# Fitting a minibinder to a Marinilabilia STAS domain

The surface this binder covers, on a STAS domain-containing protein from Marinilabilia, is a largely hydrophobic patch of helices and neighbouring strand and loops, bordered by charged side chains. A 74-residue minibinder lies across it with two helices and their connecting loop. All structures and binding effects here are model predictions, not experimental findings.

The target sequence is: MTNTVLKYEIIEEPGLIVRYLKGQIDLTSLFSLMLKSVEDKRYSKNFGVLYDIRDAEFVVQKESIEDFLGKVRGNSDIVARKRVAFLTMNPNQVVFSSLLNRLAVTGLFSLHTFSTLPSALSFLNVDSSFFQEVENTLQALKGTDD

The starting binder is: MFKEVLEDIDKELNKEFKEVFIDKDEDDEEKTKLFFEALKDYGTLLKYYMNNKLTDEKMKKYAKKLNEYKKKMN

Modelled complex:
């Protein structure tokens, strides 16, 4: 059985939603995570979003895309024009981040993908004094999947 | 500069995405397949770019492949 993980954490200072994905991910489970995170009482529309998808493999089918589009249209917090950054290791992960950006209408450019955490956080306007806290948050999310 | 070329490719992929999934009259499995092949090659270009490993040779190779997908979609 695969170790599929979809978890999030919200860091109110500096205003960041951290989403960690591991294993085989489909759009239905991703939508559920996105919905949970925007329904969290700590959520604010002006928070940036960091996806760490370096451990993920995406299963995307045409029918899943159409279903996701239908769901997203009904939720302004999910489609909001947020700053979104993706941590990626390989081209397949970049493909998914590019697809998700188009699905959520989050930005004009698919150049929101990064290989290192500092570069992603700099894009999200997170002050460098918070970089270690974000790294610790990611490690905690990775450690709780057991 | 490579950035401007990548932005132009991104615009074309947005048009193709809309044609395949949003502004379609009927399902087109071949066009859908070609679109995902294009995304895959674009993803490879972006990875080279973001890692400061994109060269003129690599850009030419993948731009040619992306143009071929575009022709087949039309």
């Amino acid at each position: 059985m695969t170790n599929t993980v979809l978890k999030y954490e919200i860091i109110e200072e500096p205003g960041l939603i951290v989403r960690y994905l591991k294993g085989q991910i489909d759009l239905t489970s991703l939508f559920s995570l996105m919905l949970k995170s925007v329904e969290d009482k700590r959520y604010s529309k002006n928070f940036g979003v960091l996806y760490d998808i370096r451990d993920a493999e995406f299963v995307v089918q045409k029918e899943s895309i159409e279903d996701f589009l239908g769901k997203v249209r009904g939720n302004s917090d999910i489609v909001a024009r947020k700053r979104v950054a993706f941590l990626t290791m390989n081209p397949n992960q970049v493909v998914f981040s590019s697809l998700l950006n188009r699905l959520a209408v989050t930005g004009l450019f698919s150049l929101h993908t990064f290989s290192t955490l500092p570069s992603a956080l700099s894009f999200l306007n997170v002050d460098s004094s918070f970089f270690q806290e974000v790294e610790n948050t990611l490690q905690a999310l990775k450690g709780t999947d057991d | 500069m490579f950035k401007e070329v990548l932005e132009d490719i991104d615009k074309e992929l947005n048009k193709e995405f809309k044609e395949v999934f949003i502004d379609k009259d009927e399902d087109d499995e071949e066009k859908t397949k070609l679109f995902f092949e294009a995304l895959k090659d674009y993803g490879t270009l972006l990875k080279y770019y973001m890692n400061n490993k994109l060269t003129d040779e690599k850009m030419k190779k993948y731009a040619k492949k992306l143009n071929e997908y575009k022709k087949k979609m039309n």

Each candidate is compared with the parent sequence, the best design up to that point. Every substitution is in the binder, and every residue mentioned with a number of 62 or higher is the target's.

## The helices and their connecting loop

Where does D10N+Y49R stand against the parent sequence in predicted binding? Behind it. In helix 1, D10 forms a salt bridge and a backbone hydrogen bond with target R102, while Y49 in helix 2 rests against L111. The candidate cannot be placed reliably on the target. Removing a complementary charge or putting a charge beside a leucine could each be responsible.

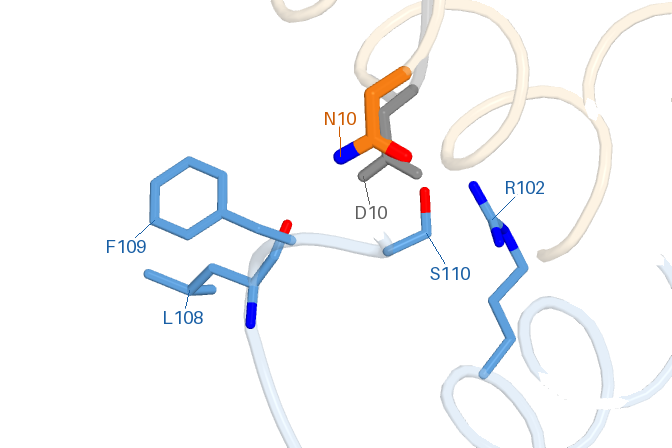
D10N overlaid on the parent's pose near target R102, F109 and S110, with the old side chain gray, the new one orange and target residues blue. In every panel, a dashed line is a polar contact in that particular model; the text follows the consensus of the predictions, so the two can differ.

Does D27N enhance predicted binding? No, it is essentially unaltered, and the parent stays. Loop residue D27 lies against target K62 but also near the like charge of E66. Neutral asparagine only grazes K62, so lost attraction and relieved repulsion may cancel.

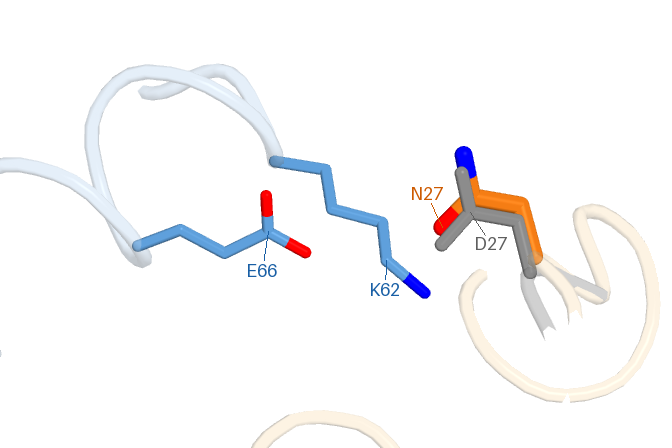
D27N beside target K62 and E66.

Is it true that F21D+F36M and the parent are expected to bind about equally? No, the candidate is predicted to bind worse. F21 in helix 1 and F36 in helix 2 both cover target I65, and F21 also meets K62. No dependable binding arrangement emerges for the candidate. Disrupting this hydrophobic cluster is a plausible cause, though neither substitution is tested alone.

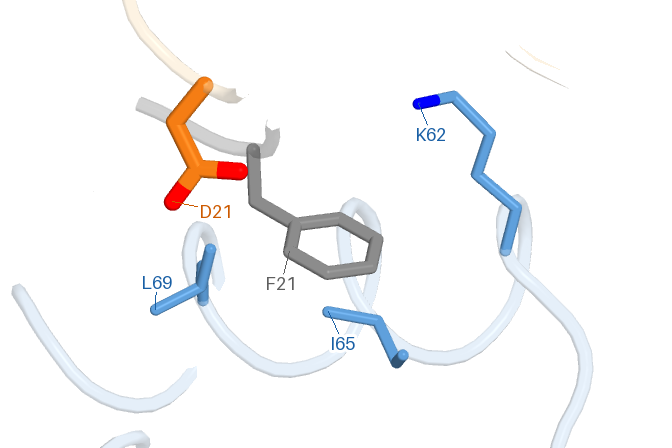
F21D overlaid on the parent's pose near target K62, I65 and L69.

## Helix 2 and the rim of the patch

Is K47Y predicted to bind better than the parent, worse, or the same? Far better. The lysine in helix 2 leans on target M89, whereas tyrosine spreads across N90, P91 and V94. A broad ring probably suits this proline and valine surface better than a flexible, charged chain. Elsewhere, binder L13 gains contact with R102, I22 with L69, and M50 with S115. This candidate becomes the parent.

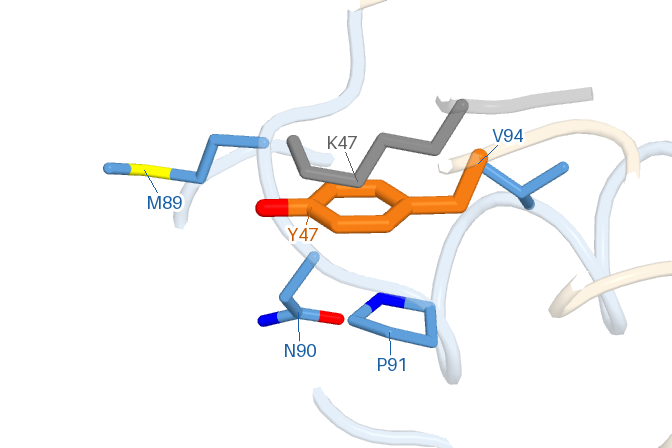
K47Y among target M89, N90, P91 and V94.

How does L46M compare with the new parent in modelled binding? The two are level, so the leucine stays. L46 in helix 2 touches target V94 and L111; methionine keeps only L111, and binder D10 loses a hydrogen bond to S110. The position seems to tolerate either hydrophobic chain.

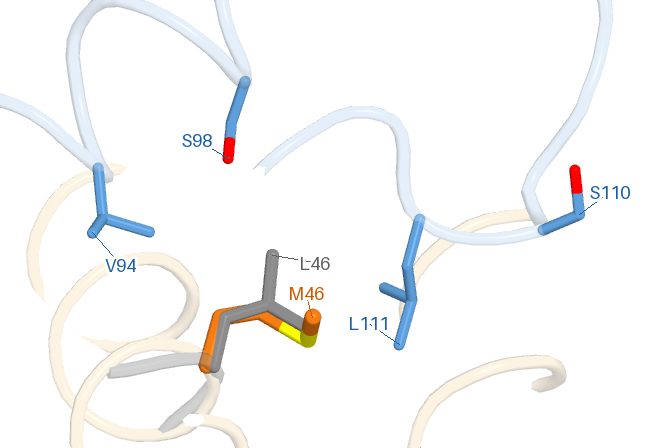
L46M near target V94, S110 and L111.

Is predicted binding enhanced by I22Q+Y47Q? No, it is greatly diminished. I22 sits against target L69, but glutamine there only brushes L69 and R73. Q47 keeps V94 and hydrogen-bonds to T88, yet gives up N90 and P91. Binder T32 also gains a hydrogen bond to K62. The new polar contacts apparently cannot replace the nonpolar coverage lost across the two sites.

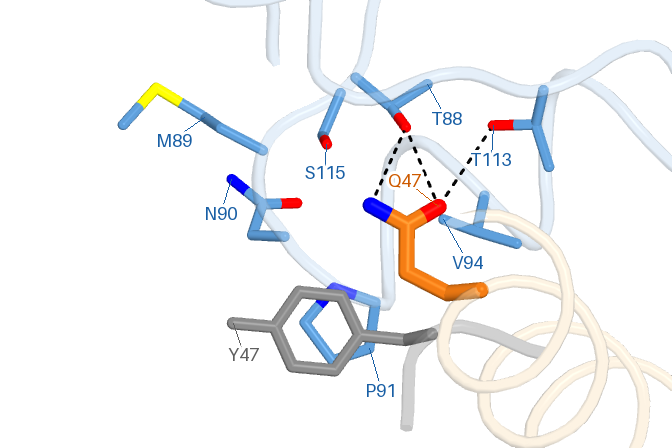
Y47Q near target T88, N90, P91 and V94.

Would it be true to say that D10W+G43F matches the parent in predicted binding? No, it fares far worse, with no trustworthy placement on the target. Tryptophan cannot reproduce D10's salt bridge to target R102, and the aspartate also engages F109 and S110. G43 in helix 2 just skims V94 and V95, where a ring may not fit. Either substitution could account for the decline.

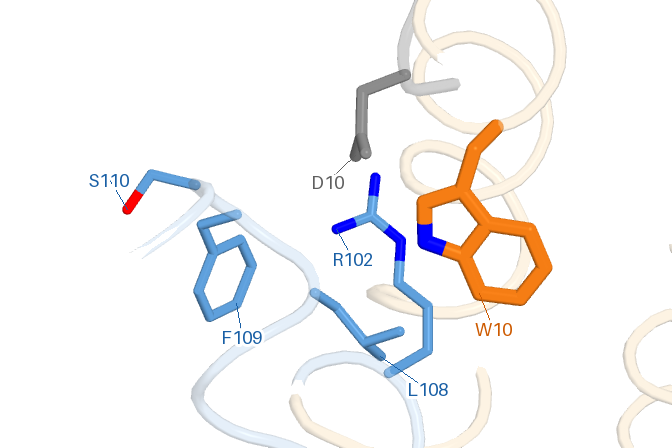
D10W near target R102, F109 and S110.

Does M50K+T55S come out better, worse or the same in computed binding? Better. M50, late in helix 2, lies along target T113, F114 and S115; lysine instead hydrogen-bonds to the T113 backbone. Loop position 55 makes no lasting target contact as threonine or serine.

Binder F35 now reaches L99, T44 reaches P91, and Y47 hydrogen-bonds to the M89 backbone, while helix 1 loses contacts with F109 and L111. The lysine is the likelier contributor, but the pair is never separated. Both substitutions enter the parent sequence.

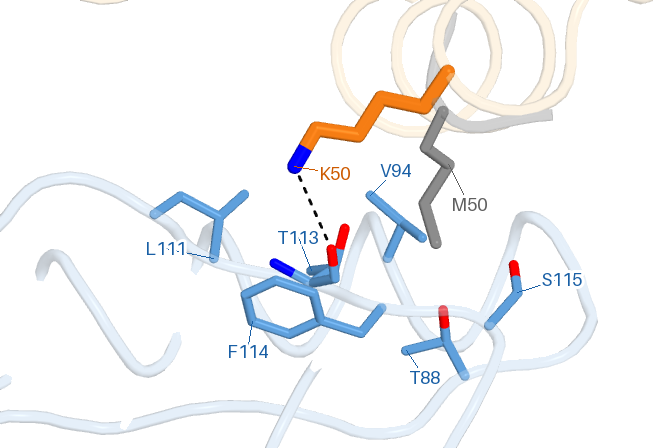
M50K near target T113, F114 and S115.

Where does D27E+K50N fall relative to this parent in predicted binding? Behind it. D27 now forms a salt bridge with target K62, which glutamate preserves, along with the closeness to E66. N50 hydrogen-bonds to T113, but the backbone bond made by lysine is gone. Binder F35, Y42 and T44 lose their contacts with L99, S98 and P91. The shorter chain at 50 may seat helix 2 less well, although D27E could contribute.

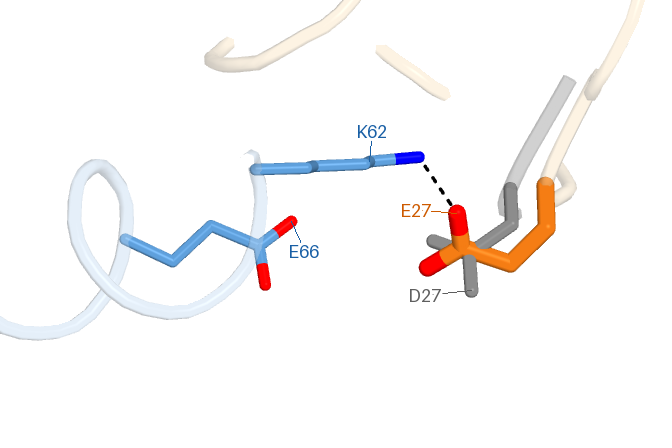
D27E beside target K62 and E66.

Does F35Y+K50Y strengthen predicted binding? No, it weakens it sharply. Y35 in helix 2 leaves target L99 and only grazes R102, while Y50 bonds to the backbone of L111 instead of T113. Binder F17 gains I65, but L39, Y42 and T44 lose V95, S98 and P91. An added hydroxyl near a leucine, or the relocated hydrogen bond, may unsettle the helix.

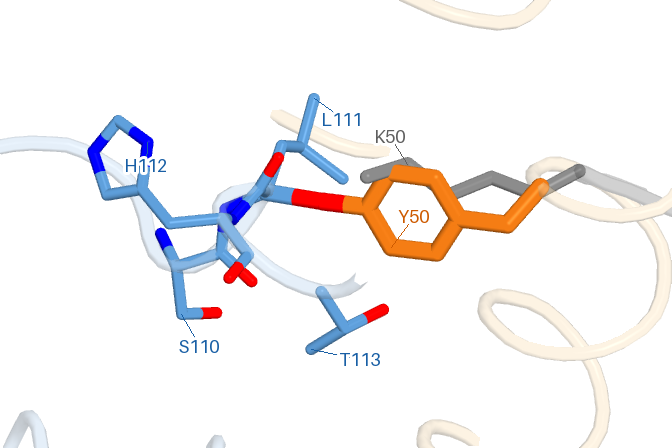
K50Y near target L111, H112 and T113.

Is it true that Y47M should bind about as well as the parent? No, the prediction is far worse. Methionine still touches target N90, P91 and V94, but loses M89 and the hydrogen bond to its backbone. Binder L13, F35 and Y42 also lose contacts, despite gains for helix 1 at F109 and R102. Hydrophobicity alone appears insufficient here; tyrosine offers both a flat ring and a hydrogen-bond donor.

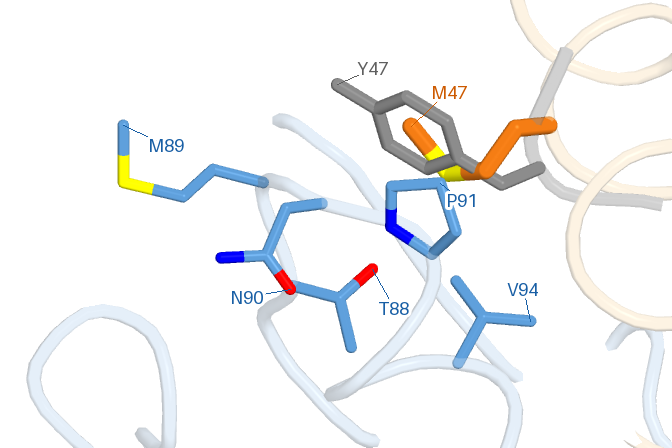
Y47M among target M89, N90, P91 and V94.

## The charged border and the central surface

Is K24F better, worse or the same for predicted binding? Far worse. Loop residue K24 forms a salt bridge with target E66, despite lying near the positive K62. With phenylalanine, the complex cannot be modelled with confidence. Losing the bridge and placing a nonpolar ring among charges probably outweigh any relief from repulsion.

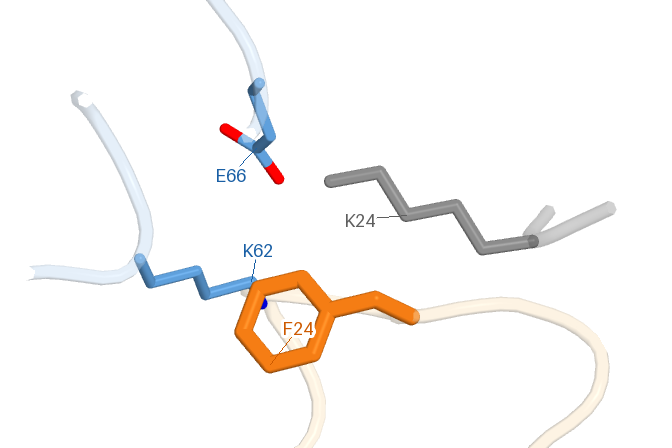
K24F overlaid on the parent's pose beside target K62 and E66.

Where does F17W stand against the parent in expected binding? Behind it. F17 in helix 1 nestles against target L69, R102 and L103. Tryptophan keeps these and adds I65 and L99, while binder E7 and L46 pick up F109 and L111. However, L13, F35 and Y42 lose R102, L99 and S98. The larger ring may gain its contacts by displacing its neighbours.

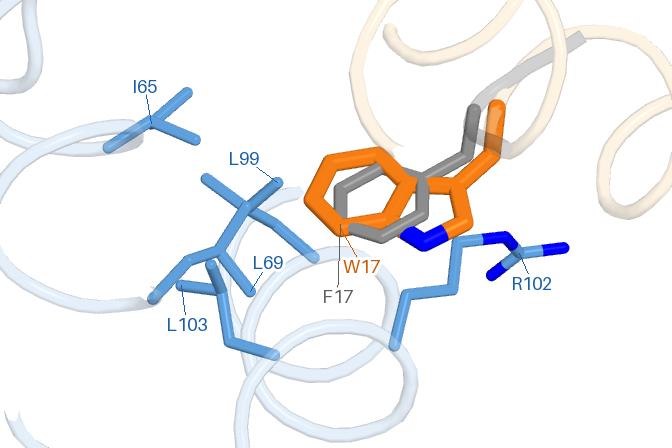
F17W among target I65, L69, L99, R102 and L103.

Is modelled binding enhanced by F35Y+Y47N? No, it is greatly diminished. Y35 again trades target L99 for a glancing touch on R102, and binder F17 again gains I65. N47 retains P91 and V94 but loses N90 and M89, including the backbone hydrogen bond. This fits a preference for tyrosine at 47, though the cost of F35Y alone remains unknown.

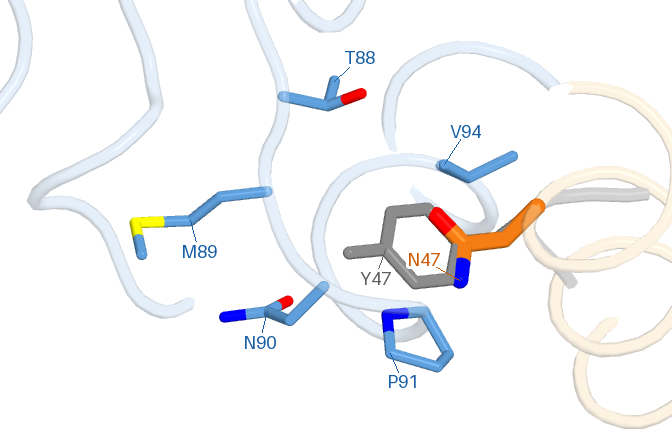
Y47N near target M89, N90, P91 and V94.

Is it true that N14R and the parent are about equal in predicted binding? No, the candidate is far worse. N14 in helix 1 hydrogen-bonds to target R102. Arginine bonds to N101 instead and lies against R102, bringing positive charges together. Contacts shift toward F109 and L111, while binder L13, F35 and Y42 lose theirs. Repulsion and added bulk are both plausible causes.

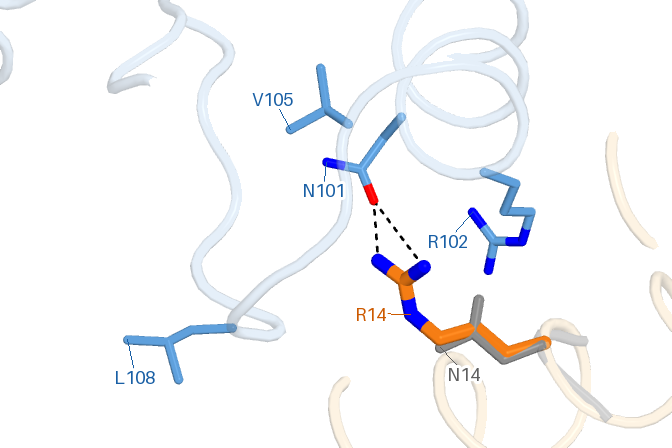
N14R near target N101 and R102.

Is G43F on its own predicted to bind better, worse or the same? Far worse, and no reliable bound arrangement appears. The glycine passes close to target P91, V94 and V95 while hardly touching them. Helix 2 probably needs that clearance to lie against the target. This substitution could explain the D10W+G43F result, leaving the effect of D10W unresolved.

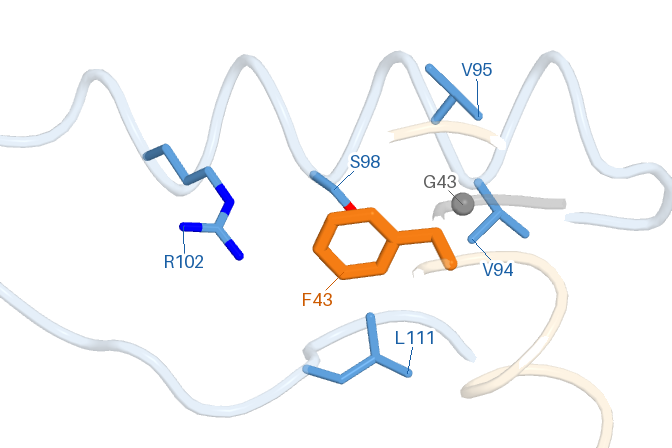
G43F near target V94, V95 and S98.

## What this surface favors

The best design overall carries K47Y+M50K+T55S. It is predicted to bind far better than the starting binder, with a confidently modelled interface.

Its sequence is: MFKEVLEDIDKELNKEFKEVFIDKDEDDEEKTKLFFEALKDYGTLLYYYKNNKLSDEKMKKYAKKLNEYKKKMN

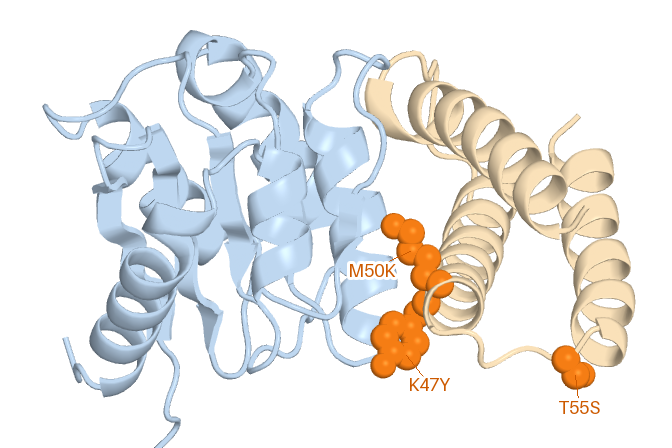
The final complex, with the target pale blue, the binder pale orange and side chains that differ from the start as orange spheres.

The predictions most clearly favor tyrosine at binder position 47, covering target N90, P91 and V94 and hydrogen-bonding to the M89 backbone. Nearby, they favor glycine at 43 for clearance, accept leucine or methionine at 46, and more tentatively support lysine at 50 reaching the T113 backbone.

The modelled hydrophobic centre rests on binder F17, F21, F35, F36 and L39, against target I65, L69, V95, L99 and L103. Around it, the favored design uses complementary polar partners: acidic D10 and neutral N14 for R102, and basic K24 for E66. The evidence for D10, F21, F35 and F36 comes from contacts and paired substitutions.

The predictions argue against bulk at 43, a larger ring at 17, a positive charge at 14, a nonpolar ring at 24, and giving up the tyrosine at 47. On this surface, a new contact appears to help only when the surrounding fit survives.